The target is a Sel1 repeat protein from Candidatus Methanomethylophilus sp. 1R26, possibly a single domain of it: MYNLAVMYHEGEGVPKDPQKAAEWYGKASDAGHPEAQYNLGLMLLYGNEIPADPQKALSLFEKAAKAGVQDAKDAMKLARERLSDPEQ

The starting binder is a nanobody, numbered sequentially along its chain: QVQLQESGGGLVQAGGSLRLSCAASGHTRSIRIVGWFRQAPGKEREFVGAIFLLFDVTSYADSVKDRFTISRDNAKNTVYLEMNNLKPEDTAVYYCAALPRNHVPTGDEEKYDYWGQGTQVTVSS

A model of the two together, with the target as the first chain:
């Protein structure tokens, strides 16, 4: 699940497909994969490849941070800022 | 290993424009963030801006926002810093740096693993 998501997101061995990447990240995230939670959170935070959902992104970053993904802490700060000022 | 080389620096008059290049070689597929920093004489190095390559997302320091643009050319493994409306206070050595993991764009120098040698930009009045 996670490795497939990364292949579609980066276009490694397959054409880049962000929508398929998000689907496979979602499946891995539901199974508790911390890096998938983090990467799906980034996709939802930026919203340039899939529709943005900064509230869901924040929830995913919180799960990833608890599971040891330290970089998710900085992403949580950005998600909170975007929820306070949705024009950014 | 990743090697970074800046180029495109030089002397330019105030109000002018200059484009810097950051060419990457080595294990370039590992690069996720490219950041630009600058250091004026007698000052601490400061953040200019960064690009998150996977998402094509940029972030800029307030002092350069709306004047500087970061872009990239994946075919050349090169990131650009386009500087417009240059001011004498933009005079500095400009460095590019690379972070080989997914992170939001950051001005935290300690996060970056690879650094170029720097290129001088001088803005005359």
């Amino acid at each position: 699940m996670y490795n497939l998501a990364v292949m579609y997101h980066e276009g490694e061995g397959v054409p880049k497909d962000p929508q398929k990447a998000a689907e496979w990240y979602g499946k891995a995230s539901d199974a508790g994969h911390p890096e998938a939670q983090y990467n799906l959170g980034l996709m939802l935070l930026y919203g340039n490849e899939i529709p943005a959902d900064p509230q869901k992104a924040l929830s995913l970053f919180e799960k990833a941070a608890k599971a040891g993904v330290q970089d998710a802490k900085d992403a949580m700060k950005l998600a909170r800022e975007r929820l306070s000022d949705p024009e950014q | 290993q990743v090697q970074l080389q800046e180029s495109g620096g030089g002397l330019v008059q105030a109000g002018g424009s200059l484009r810097l290049s950051c060419a990457a070689s080595g294990h370039t597929r590992s690069i996720r963030i490219v950041g630009w920093f600058r250091q004026a004489p007698g000052k601490e190095r400061e953040f200019v801006g960064a690009i998150f390559l996977l998402f094509d997302v940029t972030s800029y320091a307030d002092s350069v926002k709306d004047r500087f643009t970061i872009s990239r050319d994946n075919a050349k493994n090169t990131v650009y810093l386009e500087m417009n409306n240059l001011k004498p206070e933009d005079t500095a050595v400009y460095y590019c740096a690379a972070l080989p993991r997914n992170h939001v764009p950051t001005g935290d120098e300690e996060k970056y693993d690879y650094w170029g040698q720097g290129t001088q930009v001088t803005v005359s009045s």

The site is mostly helical. The target's Leu42, Met43 and Tyr46 offer a largely nonpolar surface to the binder's CDR2 loop. Its acidic Glu10 faces CDR1, while Asp71 and Asp74 face CDR3. Every structure and binding outcome here is computed, not measured. Each candidate is compared with the parent sequence, the best design so far, and mutations are always in the binder.

## Candidate 1

With asparagine in place of Arg32 and Lys111, and serine in place of Val57, predicted affinity falls sharply. The parent's salt bridges to target Glu10 and Asp74 need positive charges that asparagine lacks. This may explain the loss, though no reliable binding pose emerges.

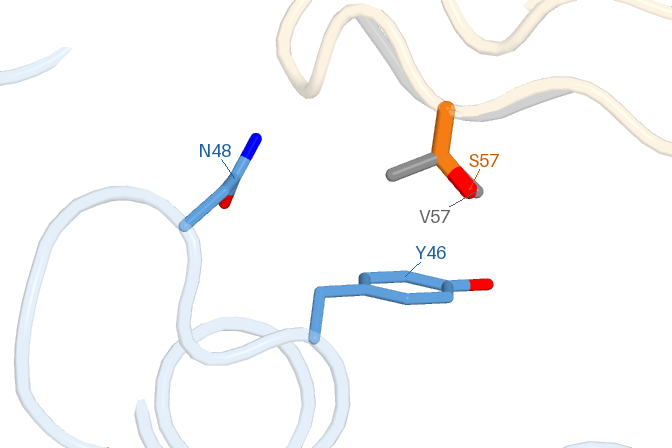
Serine in place of Val57, overlaid on the parent's pose near target Tyr46 and Asn48, with the old side chain gray, the new orange and target residues blue. In every panel, a dashed line is a polar contact in that particular model; the text follows the consensus of the predictions, so the two can differ.

## Candidate 2

Isoleucine in place of Leu54, histidine in place of Asn102 and asparagine in place of His103 are computed to be strongly unfavorable. The original residues meet target His9, Asn39 and Asp74, respectively. The new arrangement is uncertain, but swapping the polar neighbors could misalign their hydrogen bonds.

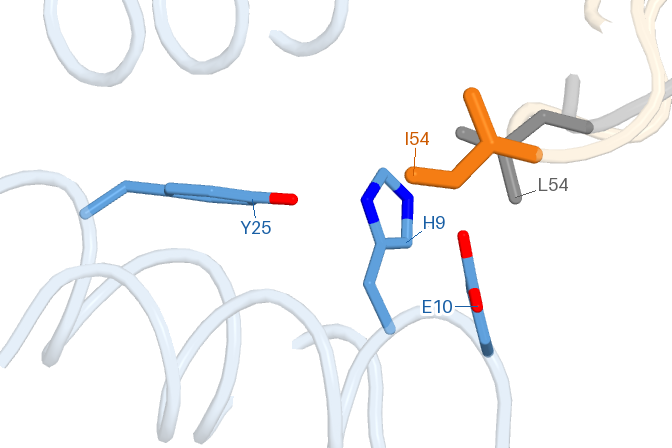
Isoleucine in place of Leu54, beside target His9, Glu10 and Tyr25.

## Candidate 3

Leucine in place of Phe52, alanine in place of Leu54 and tryptophan in place of Arg101 lower predicted affinity. No dependable complex is modelled. Possible costs are reduced packing against target His9 and loss of the arginine's salt bridge to target Asp71.

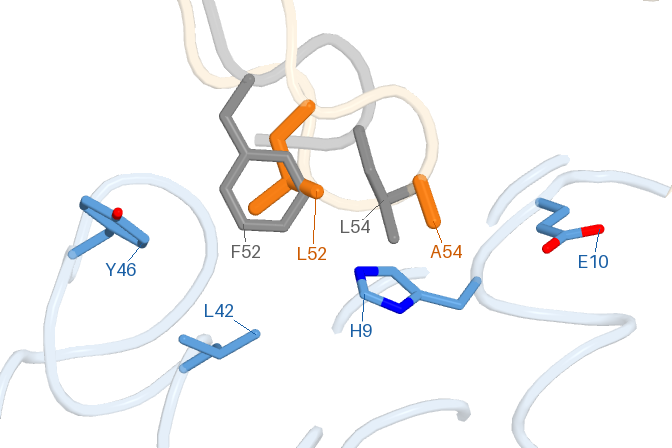
Alanine and leucine at 54 and 52, with target His9, Leu42 and Tyr46.

## Candidate 4

Given histidine in place of Phe55, alanine in place of Val57 and tryptophan in place of Arg101, predicted affinity falls steeply. The parent's Phe55 nestles against target His9, Leu42, Met43 and Tyr46. A polar ring probably suits this patch poorly, although the candidate cannot be placed with confidence.

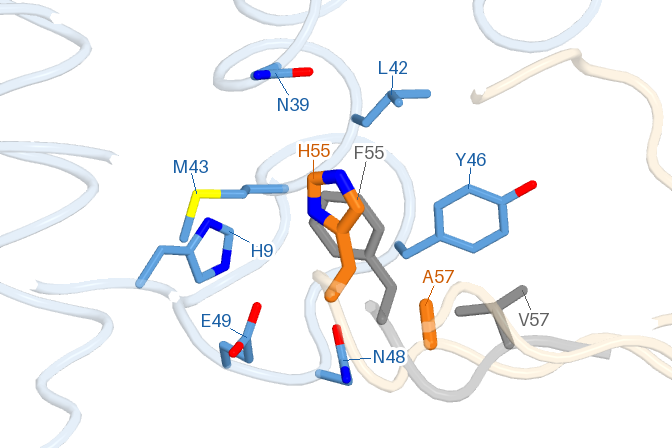
Histidine and alanine at 55 and 57, with target Leu42, Met43 and Tyr46.

## Candidate 5

Asparagine in place of Arg32, serine in place of Asn102 and glutamate in place of Lys111 are computed to be unfavorable. The pose is unresolved. In the parent's geometry, target Glu10 would lose its positive partner and target Asp74 would face a like charge.

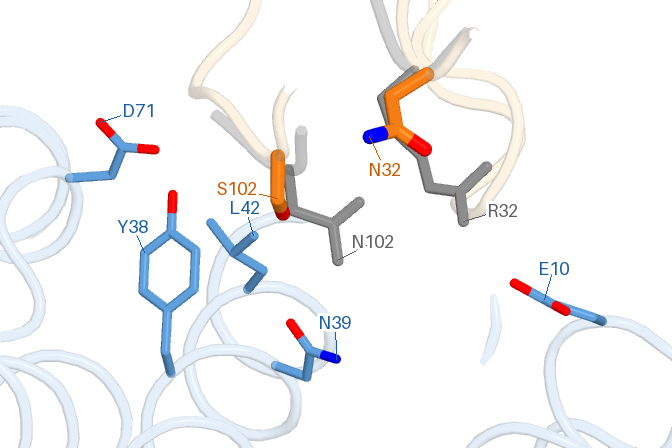
Serine and asparagine at 102 and 32, with target Glu10, Tyr38 and Asn39.

## Candidate 6

With lysine in place of Arg32, leucine in place of Phe55 and histidine in place of Val57, predicted affinity falls greatly. Lysine preserves the charge, so suspicion turns to the packing around target Tyr46, but there is no trustworthy structure to confirm this.

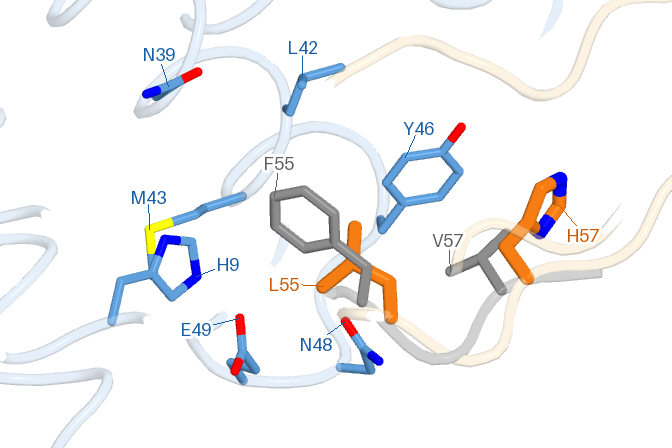
Leucine and histidine at 55 and 57, near target Leu42 and Tyr46.

## Candidate 7

Isoleucine in place of Asn102, aspartate in place of Val104 and leucine in place of Pro105 are computed to be highly unfavorable, leaving the pose undetermined. Isoleucine's side chain cannot hydrogen-bond to target Asn39. Aspartate would also put negative charge where valine rests against target Asp74, Ala75 and Leu78.

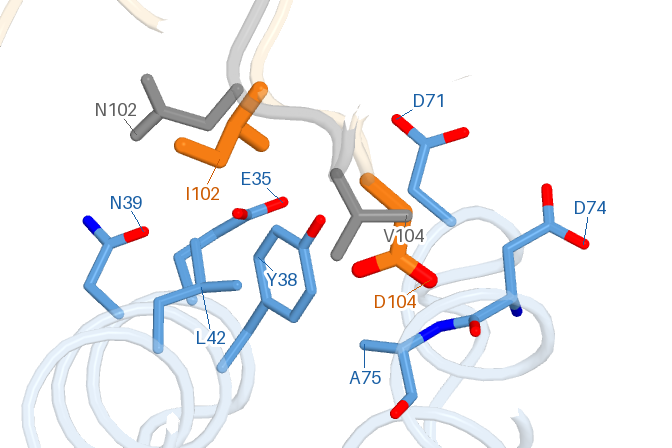
Aspartate and isoleucine at 104 and 102, overlaid on the parent's pose near target Asn39 and Asp74.

## Candidate 8

With asparagine in place of Phe52, glycine in place of His103 and leucine in place of Pro105, predicted affinity falls. Position 52 gives up its packing on target Leu42 and Tyr46. Gly103 makes a backbone hydrogen bond to Tyr46 but loses histidine's contacts with target Asp71 and Asp74. Binder Arg72 also approaches target Lys16, a possible repulsion.

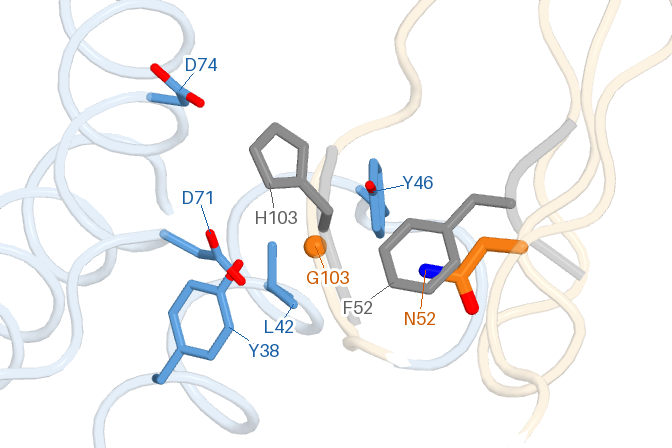
Glycine and asparagine at 103 and 52, with target Tyr46, Asp71 and Asp74.

## Candidate 9

Isoleucine in place of Arg32, histidine in place of Leu54 and proline in place of Val104 bring a large fall in predicted affinity. Isoleucine cannot form the salt bridge to target Glu10, and proline may distort CDR3. Without a credible pose, the cause remains conjecture.

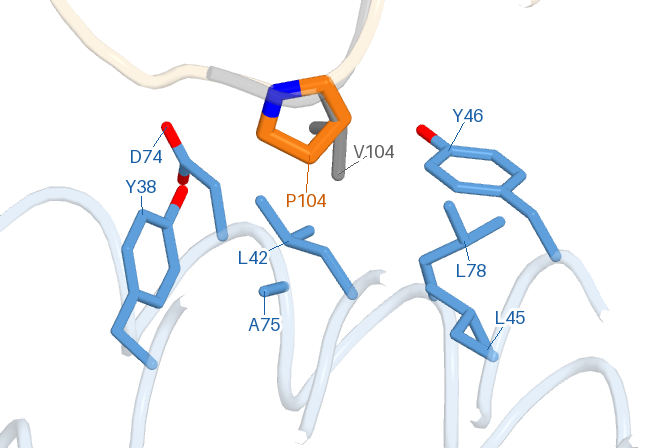
Proline in place of Val104, beside target Asp74, Ala75 and Leu78.

## Candidate 10

Asparagine in place of Phe52, with leucine in place of both His103 and Pro105, leaves predicted affinity about the same. Asn52 makes no lasting contact, while Leu103 lies against target Asp71. Binder Asp56 gains a salt bridge to target Lys16 as Lys111 loses its own to target Asp74. Only position 103 differs from candidate 8, so leucine appears to serve better there than glycine.

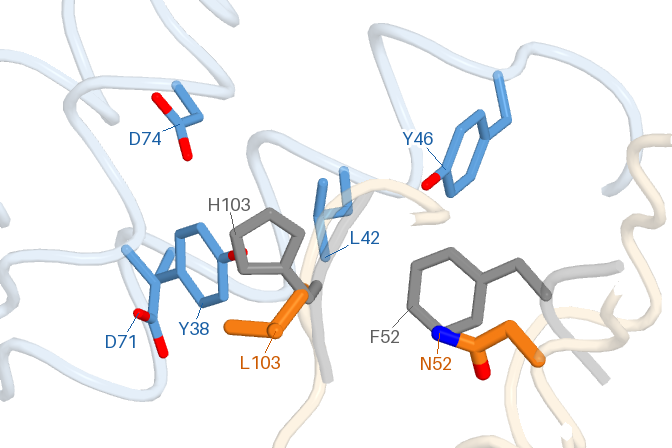
Leucine and asparagine at 103 and 52, with target Tyr46 and Asp71.

## Candidate 11

Alanine in place of Phe52, aspartate in place of His103 and leucine in place of Pro105 are computed to be roughly neutral. Asp103 sits near the like charges of target Asp71 and Asp74. Its backbone hydrogen bond to target Tyr46, and another from binder Leu54 to target His9, may compensate.

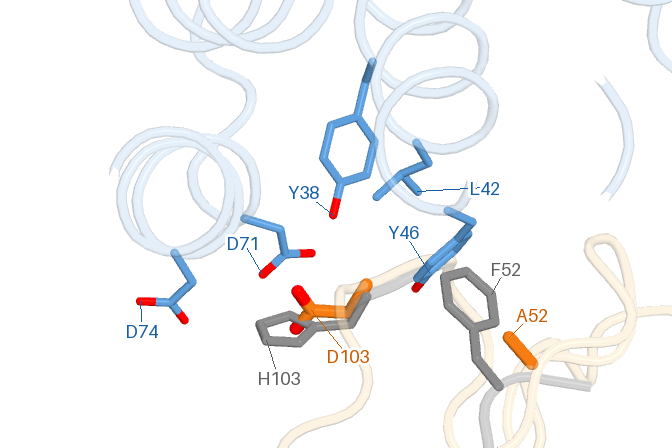
Aspartate and alanine at 103 and 52, with target Tyr46, Asp71 and Asp74.

## Candidate 12

With asparagine in place of His103 and Val104, and alanine in place of Pro105, predicted affinity falls sharply. The binder finds no convincing placement. A polar amide is plausibly a poor substitute for valine against target Ala75 and Leu78.

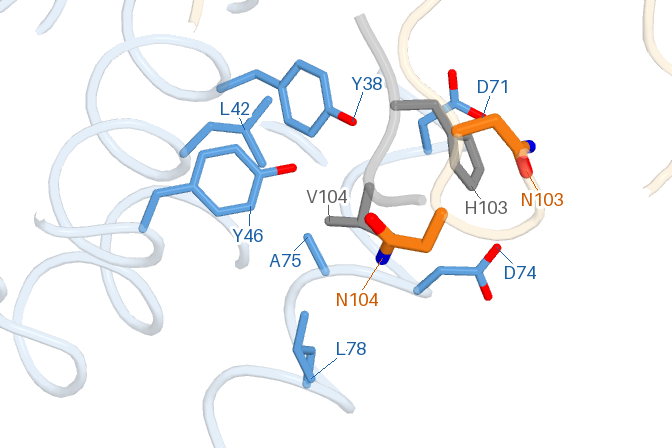
Asparagines at 104 and 103, near target Asp74, Ala75 and Leu78.

## Candidate 13

With asparagine in place of Asp56, valine in place of Leu99 and leucine in place of Pro105, predicted affinity rises. Proline only grazes target Tyr46, whereas leucine packs against it and adds a backbone hydrogen bond. Asn56 brushes target Asn48, and position 99 still has no stable contact. Leu105 is a plausible contributor, but it is never tested alone. This candidate replaces the starting binder as the parent sequence.

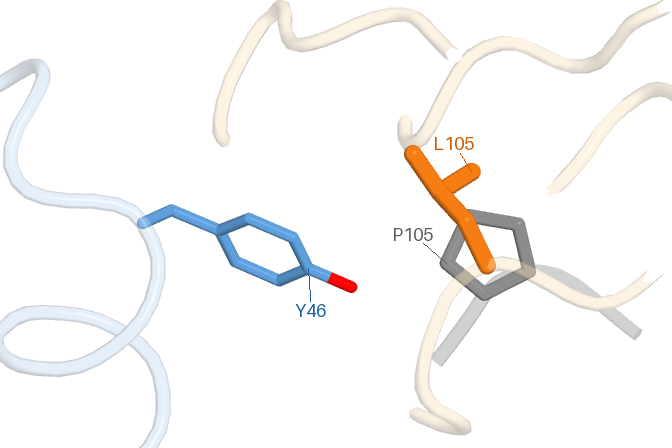
Leucine in place of Pro105, beside target Tyr46.

## Candidate 14

Valine in place of Ile33, asparagine in place of Phe52 and leucine in place of His103 are computed to be strongly favorable, and all join the parent sequence. The contacts do not readily explain this. Binder Phe55 gains packing on target Asn39, but Val33 and Asn52 have no steady partner, Leu103 only skims target Asp71, and Leu105 loses its hydrogen bond. Candidate 10 has the same residues at 52, 103 and 105 without benefit, which suggests that the background at 33, 56 and 99 matters.

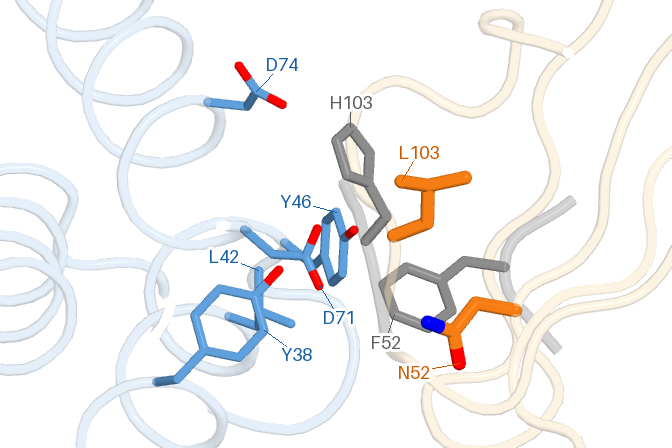
Leucine and asparagine at 103 and 52, with target Leu42, Tyr46 and Asp71.

## Candidate 15

With histidine in place of Arg32, tryptophan in place of Phe55 and asparagine in place of Leu105, predicted affinity falls steeply. The geometry is uncertain. Tryptophan may crowd the patch around target Leu42, and mostly neutral histidine is probably a weaker partner for target Glu10.

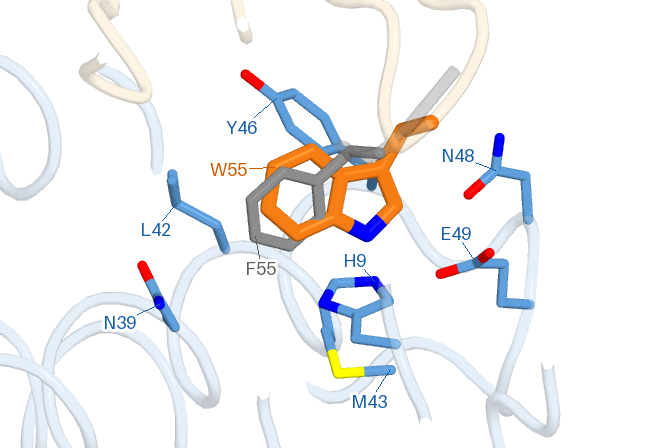
Tryptophan in place of Phe55, among target His9, Leu42, Met43 and Tyr46.

## Candidate 16

Leucine in place of Phe55, isoleucine in place of Val57 and tyrosine in place of Arg101 are computed to be very unfavorable, with no clear binding mode. Leucine likely covers less of the nonpolar patch than phenylalanine, and tyrosine cannot keep the salt bridge to target Asp71.

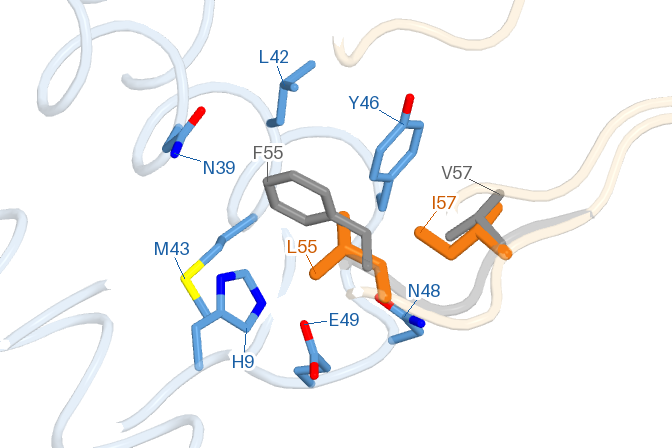
Leucine and isoleucine at 55 and 57, overlaid on the parent's pose near target Leu42 and Tyr46.

## What the target wants

The best design is candidate 14, with predicted affinity far above that of the starting binder: QVQLQESGGGLVQAGGSLRLSCAASGHTRSIRVVGWFRQAPGKEREFVGAINLLFNVTSYADSVKDRFTISRDNAKNTVYLEMNNLKPEDTAVYYCAAVPRNLVLTGDEEKYDYWGQGTQVTVSS

It carries Val33, Asn52, Asn56, Val99, Leu103 and Leu105.

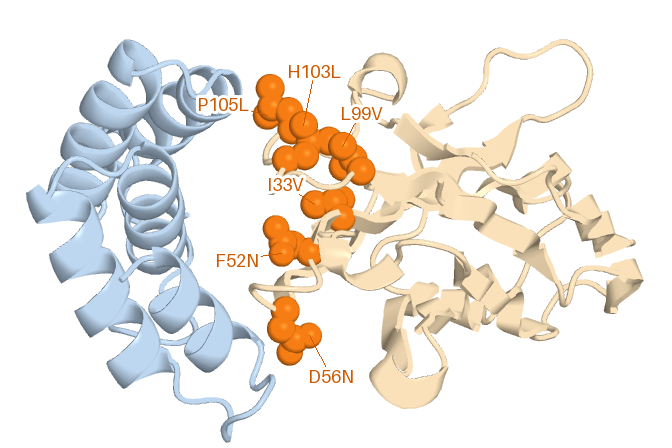
The final complex, with the target pale blue, the binder pale orange and mutated side chains as orange spheres.

The predictions favor a nonpolar center flanked by positive charge. Binder Phe55 covers the patch around target Leu42, Met43 and Tyr46, supported by aliphatic Leu54 and Val57, while Val104 meets target Ala75 and Leu78. Binder Arg32, Arg101 and Lys111 pair with target Glu10, Asp71 and Asp74, respectively, and Asn102 hydrogen-bonds to target Tyr38 and Asn39.

Binder positions 52, 103 and 105 allow more variety, with asparagine, leucine and leucine favored in the final background. The predictions argue against removing the positive charges or replacing Leu54, Phe55, Val57, Asn102 or Val104. Because every candidate combines mutations, these preferences are inferred from patterns, and the cost of each replacement alone remains unknown.